A tryptophan stands on a helix of our target, the attachment protein from Sphingomonadales, with a patch of small alanines, a glutamate and a histidine for neighbours. Loops and a further helical stretch border this surface, and a nanobody is modelled against it.

The target sequence: MKISDNTHVAVIDGERFVWLRNSGTEADPQLEAVDTPEMDGTNRSQGGQRHSITSGEPAGNDLDEAAHVAAVAEWLNHQAKTNKIENLIVVADKRSLGELRRHYHVELEQRLVGEIGKEMTNQSLGDITAAIAAA

The starting nanobody: QVQLQESGGGLVQAGGSLRLSCAGSGRTSEIAIVAWFRQAPGKEREFVSSIVLSRDTTVYRDSVKGRFTIARDNAANAVYLQMNSLKPEDTAVYYCAAFVPSPFAFYWGQGTQVTVSS

Predicted complex (target, then binder):
Amino acid sequence: MKISDNTHVAVIDGERFVWLRNSGTEADPQLEAVDTPEMDGTNRSQGGQRHSITSGEPAGNDLDEAAHVAAVAEWLNHQAKTNKIENLIVVADKRSLGELRRHYHVELEQRLVGEIGKEMTNQSLGDITAAIAAA
Amino acid sequence: QVQLQESGGGLVQAGGSLRLSCAGSGRTSEIAIVAWFRQAPGKEREFVSSIVLSRDTTVYRDSVKGRFTIARDNAANAVYLQMNSLKPEDTAVYYCAAFVPSPFAFYWGQGTQVTVSS
Repeated sequence: MKISDNTHVAVIDGERFVWLRNSGTEADPQLEAVDTPEMDGTNRSQGGQRHSITSGEPAGNDLDEAAHVAAVAEWLNHQAKTNKIENLIVVADKRSLGELRRHYHVELEQRLVGEIGKEMTNQSLGDITAAIAAA
Repeated sequence: QVQLQESGGGLVQAGGSLRLSCAGSGRTSEIAIVAWFRQAPGKEREFVSSIVLSRDTTVYRDSVKGRFTIARDNAANAVYLQMNSLKPEDTAVYYCAAFVPSPFAFYWGQGTQVTVSS
């Protein structure tokens, strides 16, 4: 499938979430990692649990896989409701994708242009781009 | 700007029951998910249960499924964890956590001790 300019790509599994945007064109897509606001616990304490949804770090060590996927879905719903997503492609393993679909808000569904049932959170941005193009 | 207060911990004999409560203050209307975690001495913190507040969808770790129930208490603006058939292995500090999509944050309570004697 094609990746229009400014399309966001969510790459998700039961432990990780990678948040990407096409900063290039549809003809020449350039996926880049997008940071989200997060609680900064590094300067305050090592005792507080820090959960990074968008860094690609494993979040599942703190959460059950289904709870992790639900948190990602609720975050995506919020982005859609606040108009921070124009077009969305979701790339997730089939189990996580089934869980995500249980939580999609209608505003997110309206922005969803594609879903790919592949586990790709540990793949390069180039490989993710190629997998979307071939789908 | 979310503050969480756990209550209901204590000492109980094996086979007994306790109810933990997680009460929120501040911007509680923005909480999307409430979860319970626990940490036993010398062990890593582990997930126990969660509830998605918009849909009342619940998740449980396998070792507590059928014994623990997470639910909302709308009258108290709180989430509780009903713990039945308690085992010594359930002994831990129990933490409540709340996920807020904006500003994209997890908030943690201070914990409440649960001790299950044999």

Numbering runs sequentially along each chain and follows no antibody scheme. All the structures and effects here come from computation, and none from experiment. Each step is compared with the baseline, the best design so far.

We begin in CDR1 with p.Ala32Arg, which is predicted to be tolerated. The alanine rests against target Glu74, and so does the arginine. Opposite charges might suggest a salt bridge, but none appears, and we keep the alanine.

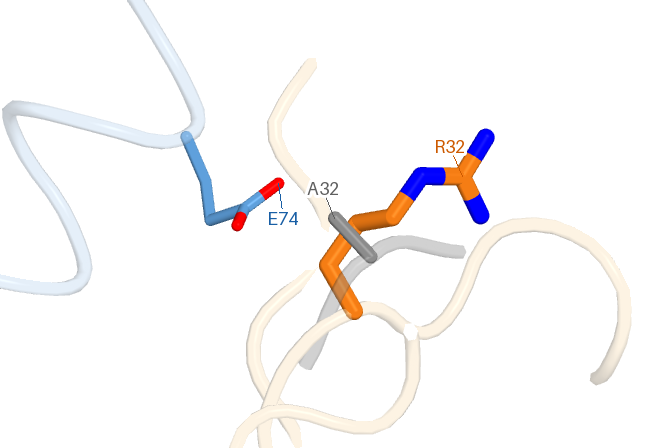
Here is p.Ala32Arg beside target Glu74, with the old side chain in gray, the new one in orange and target residues in blue. The close-ups each come from a single predicted structure, whose polar contacts are dashed; the description keeps to bonds found in a majority of the models.

With p.Phe106Trp, in CDR3, predicted affinity increases. The phenylalanine lies against target His51 and Leu63, whereas the larger indole settles over Ala67 and Ala71, whose small side chains plausibly leave room for a broad ring. As the nanobody moves, its Arg55 gains a salt bridge to target Glu74 and a hydrogen bond to the backbone of target His103. The backbone of binder Pro101 bonds to target Trp75, while binder Phe37 leaves target Leu63. Trp106 joins the baseline.

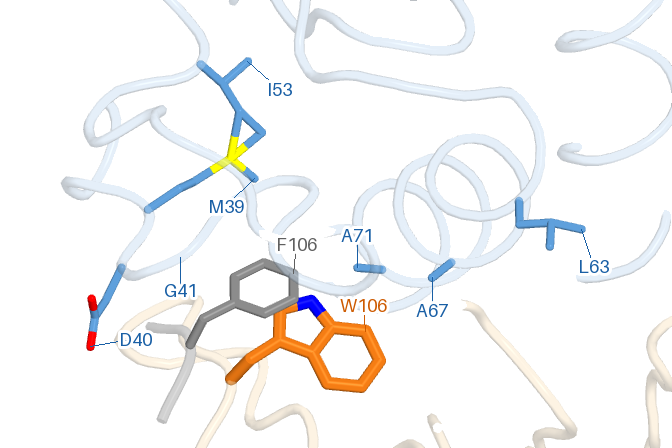
The substitution p.Phe106Trp is shown among target residues including Leu63, Ala67 and Ala71.

Over in CDR2, p.Thr57Gln leaves predicted affinity essentially unchanged. The threonine only grazes target Arg102, and the longer glutamine lies properly against it. That extra contact alone seems to be worth little, so threonine stays.

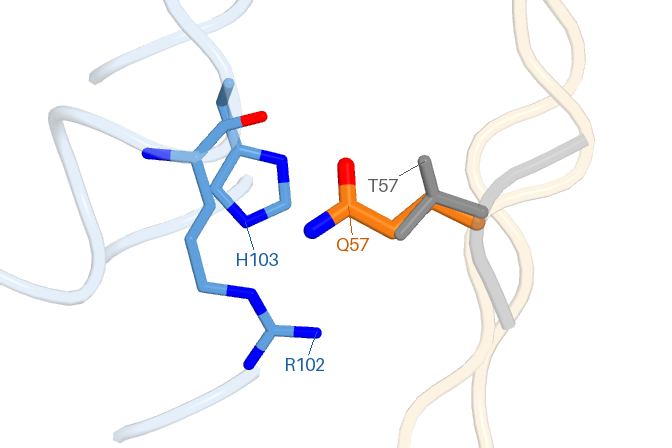
This view shows p.Thr57Gln with target Arg102 and His103.

The pair p.Val52Asp/p.Phe99His is predicted to be severely damaging. In the baseline, binder Val52 skims target Glu74 and His103, and binder Phe99 covers Ala71 and Glu74. The variant cannot be placed reliably, so we have no new contacts to read. An acid near Glu74 could be unfavourable, as could a more polar ring over Ala71, but we cannot separate them. Neither is kept.

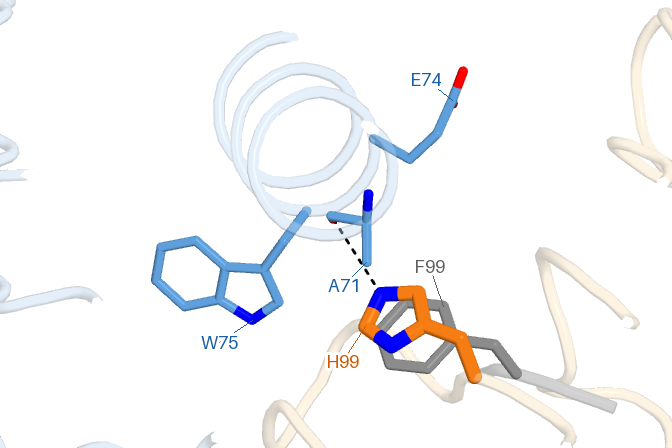
We see p.Phe99His with target Ala71, Glu74 and Trp75.

At the same positions, p.Val52Ile/p.Phe99Tyr decreases predicted affinity sharply. Again no trustworthy binding arrangement emerges, although these changes add just a methylene and a hydroxyl. Perhaps there is little spare room at one of these positions along the target helix. The binder retains Val52 and Phe99.

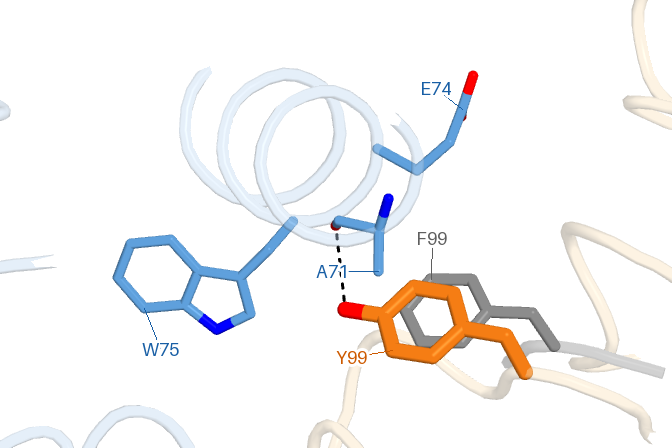
We see p.Phe99Tyr with target Ala71, Glu74 and Trp75.

Next comes p.Pro103Leu/p.Tyr107Asn in CDR3, and the design is predicted to bind more tightly. The proline brushes target Pro37 and Glu38, the leucine brushes only Pro37, and neither residue at binder position 107 has a lasting contact. In the adjusted complex, binder Phe99 reaches target Met39, while binder Pro101 loses its bond to Trp75 and binder Phe104 leaves target Val72. These contacts do not explain the gain, though a change in the loop's preferred shape might. Both substitutions enter the baseline.

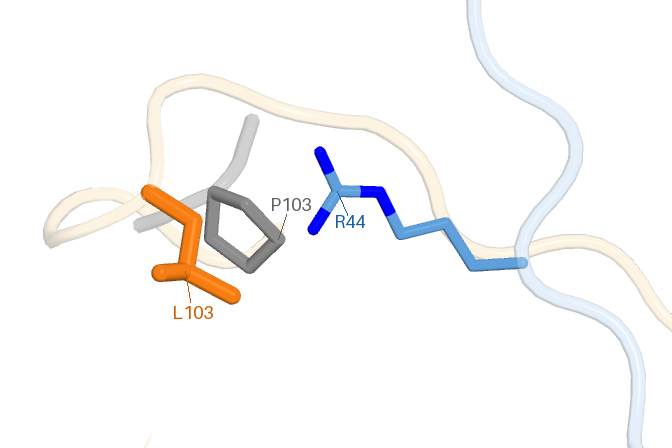
The substitution p.Pro103Leu is drawn with target Arg44.

For p.Ser102Asn, also in CDR3, predicted affinity decreases. Serine and asparagine both lean on target His78, although the nanobody sits differently. The larger amide may fit less comfortably, but the contacts give no clear reason. We keep the serine.

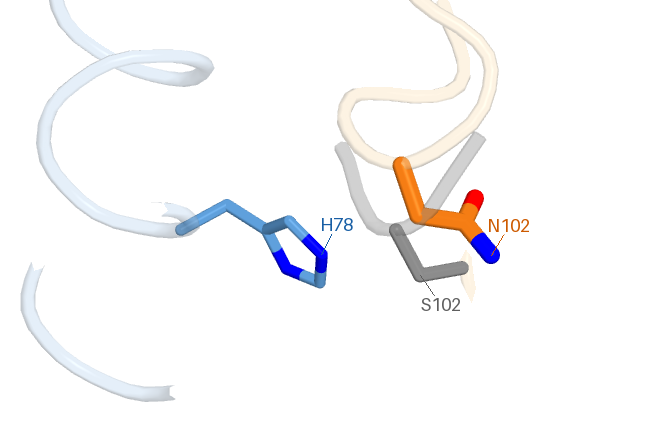
Here p.Ser102Asn appears beside target His78.

The combination p.Ile33Leu/p.Ser102Ile is predicted to bind more weakly. In CDR1, Ile33 spans target Ala70, Ala71 and Glu74, while leucine holds only the alanines. The new Ile102 leaves target His78 and merely grazes Pro37. Binder Phe37 and Val52 gain contact with target Ala67 and Glu74 respectively, but binder Ala32 loses Glu74, Arg55 no longer lies against His103, and Phe99 loses Met39. A looser hold on the helix may be the cost, and the baseline stands.

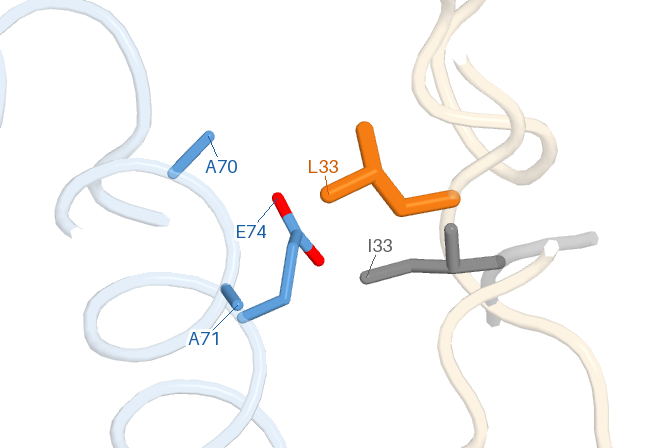
This is p.Ile33Leu against target Ala70, Ala71 and Glu74.

With p.Ile33Met/p.Thr57Gln, predicted affinity stays about level. Methionine also keeps the target alanines and gives up Glu74, so losing that contact need not be costly. The glutamine now hydrogen-bonds to target His103, while binder Phe99 and Phe104 both leave target Met39. Gains and losses may cancel, and we carry neither substitution forward.

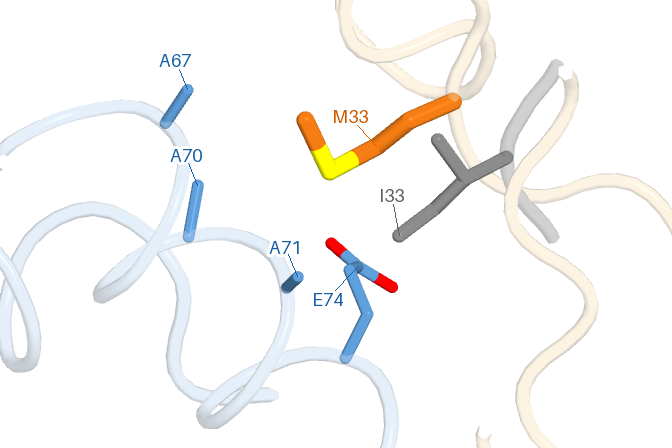
Here is p.Ile33Met with target Ala67, Ala70, Ala71 and Glu74.

The step p.Ile33Asn/p.Asn107Trp is predicted to be highly damaging. The short, polar Asn33 scarcely reaches the helix surface that isoleucine covers, while Trp107 finds new contact with target Asn43 and Gly48. The nanobody resettles, with its Arg45 against target Asp62, its Phe99 against His51, and its Phe104 backbone bonded to that of His51. Meanwhile binder Arg55 loses its salt bridge and hydrogen bond, and Phe99 leaves target Met39. Poor cover of the alanines could be responsible, or the tryptophan could be drawing the loop away. Both are dropped.

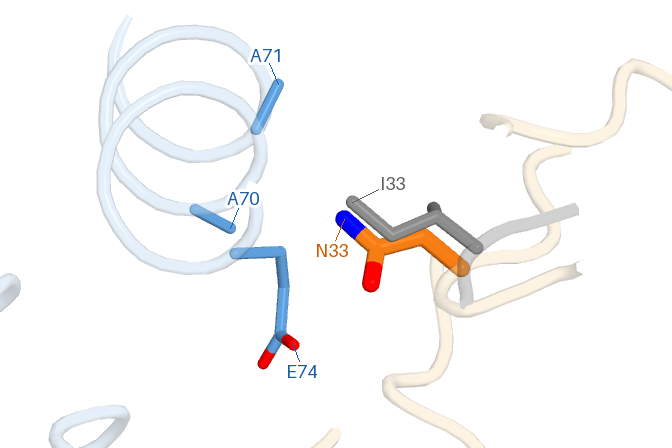
The view shows p.Ile33Asn with target Ala70, Ala71 and Glu74.

For p.Ala32Ile/p.Thr57Asn, predicted affinity decreases steeply. Ile32 touches target Glu74 just as alanine does, and Asn57 makes only glancing contact with Arg102 and His103. The binder moves and its Phe99 leaves target Met39, but that also happens in a tolerated variant. The contacts do not account for so large a fall, and the baseline is unchanged.

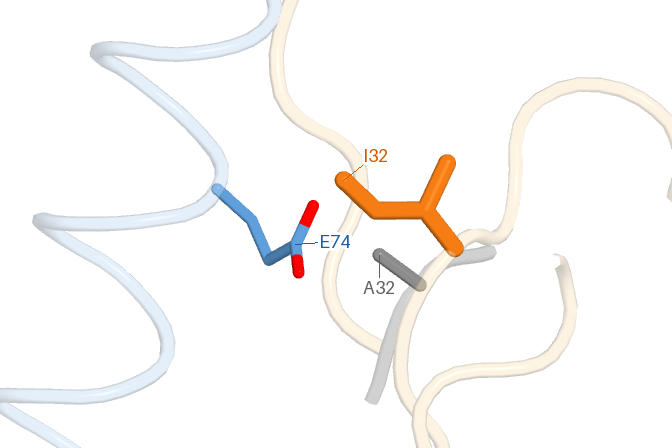
The substitution p.Ala32Ile is shown next to target Glu74.

Back in CDR3, p.Phe104Asn is predicted to be tolerated. The phenylalanine nestles among target Phe17, Thr36, Pro37, Met39 and Trp75, and asparagine retains only Trp75. Binder Phe99 trades target Met39 for Ile53, binder Ala105 meets target Arg50, and binder Arg55 loses its salt bridge. The rearrangement may compensate, but it appears that a well-surrounded ring need not be essential. With no gain, Phe104 remains.

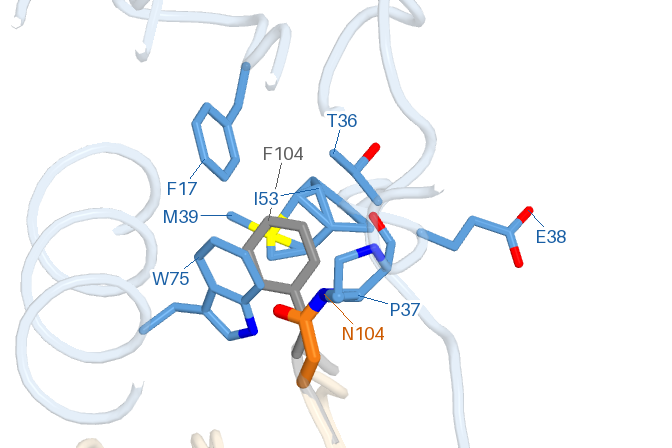
Here p.Phe104Asn sits among target residues including Phe17, Thr36, Pro37, Met39 and Trp75.

The CDR2 pair p.Arg55Ile/p.Thr57Tyr is predicted to be advantageous. Isoleucine gives up the arginine's salt bridge to target Glu74 and its bond to the His103 backbone, and only skims Arg102 and His103. Tyrosine, where threonine had little contact, lies against target Arg102 and His103 and hydrogen-bonds to target Glu99. A flat ring suits those planar side chains, and its hydroxyl suits the carboxylate. Target Met39 also passes from binder Phe99 to Ala105. The tyrosine is an attractive explanation, but it is not tested alone, and both substitutions join the baseline.

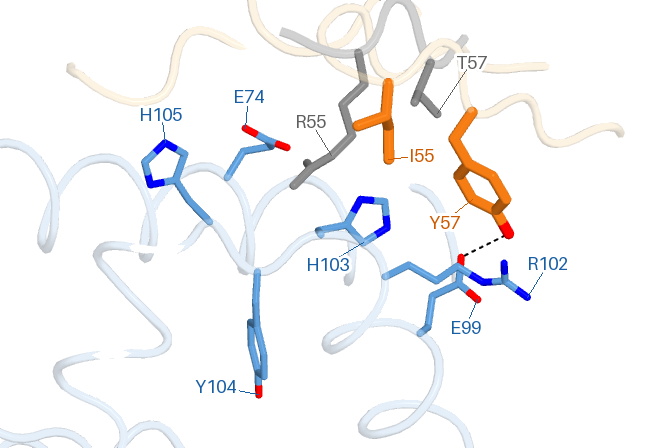
The pair p.Arg55Ile/p.Thr57Tyr is drawn with target residues including Glu74, Glu99, Arg102 and His103.

With p.Ala32Pro/p.Ser50Ile, there is no appreciable change in predicted affinity. Proline keeps the contact with target Glu74, and Ile50 in CDR2 sits against target Ala67, which serine hardly reaches. Binder Ile55 closes on target Arg102, but binder Phe37 and Trp106 lose target Leu63, and Ala105 loses Met39. One hydrophobic contact seems to be traded for another, so we keep the baseline.

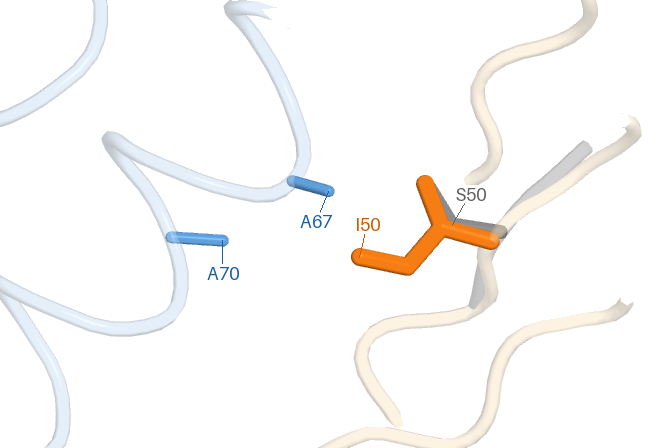
This is p.Ser50Ile beside target Ala67 and Ala70.

The variant p.Tyr57Arg/p.Trp106Tyr is predicted to bind more weakly. Arg57 replaces the hydrogen bond to target Glu99 with a salt bridge, but it brings a positive charge close to target Arg102 and loses His103. Trp106, which in this baseline rests on target His51 and Leu63, gives way to a tyrosine that only brushes Ala67 and Ala71. Binder Arg61 reaches target Leu63, while binder Phe37 leaves it and Ala105 leaves Met39. Repulsion and lost hydrophobic contact could each contribute, and neither substitution is kept.

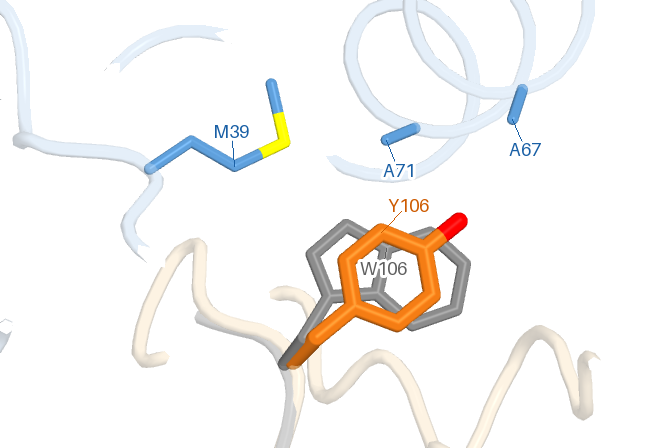
We see p.Trp106Tyr with target Met39, Ala67 and Ala71, the old binder overlaid on the new pose.

The best design therefore carries p.Arg55Ile/p.Thr57Tyr/p.Pro103Leu/p.Phe106Trp/p.Tyr107Asn. It is predicted to bind far more tightly than the starting nanobody, with a confidently modelled interface.

Its sequence: QVQLQESGGGLVQAGGSLRLSCAGSGRTSEIAIVAWFRQAPGKEREFVSSIVLSIDYTVYRDSVKGRFTIARDNAANAVYLQMNSLKPEDTAVYYCAAFVPSLFAWNWGQGTQVTVSS

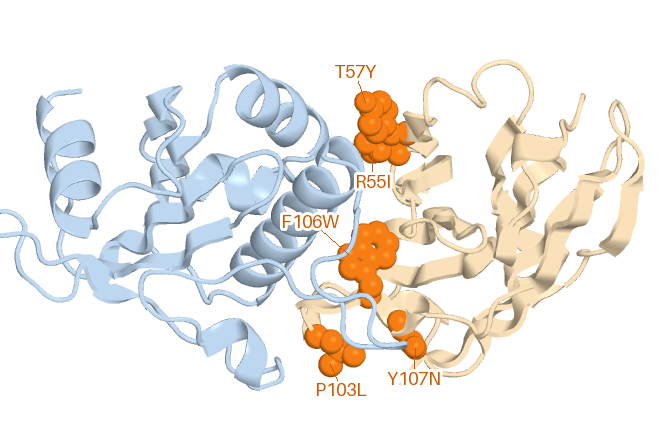
The whole final complex shows the target in pale blue, the binder in pale orange and the side chains that differ from the start as orange spheres.

So what does this target want? The predictions favor hydrophobic cover along its alanine-rich helix: binder Ile33 and Phe99 over Ala70, Ala71 and Glu74, with framework Phe47 and CDR2 Val59 at Ala67 and Ala66. They favor tryptophan at binder position 106, the only gain traced to a single substitution, which ends up against target His51 and Leu63. At target Glu99, Arg102 and His103, they favor Tyr57, an uncharged ring with a hydrogen-bond donor, accompanied by Ile55. In CDR3 they favor a small Ser102 beside target His78, and Leu103 together with Asn107 for reasons that remain unclear. Binder Phe104 covers target Phe17 and Trp75 but appears replaceable, and the salt bridge to Glu74 is dispensable.

The predictions argue against enlarging binder Ser102 or changing Val52 and Phe99 together. On the evidence of paired substitutions only, they also caution against a short polar residue at binder position 33, a bulky ring at 107, Ile32 combined with Asn57, and a positive charge beside target Arg102.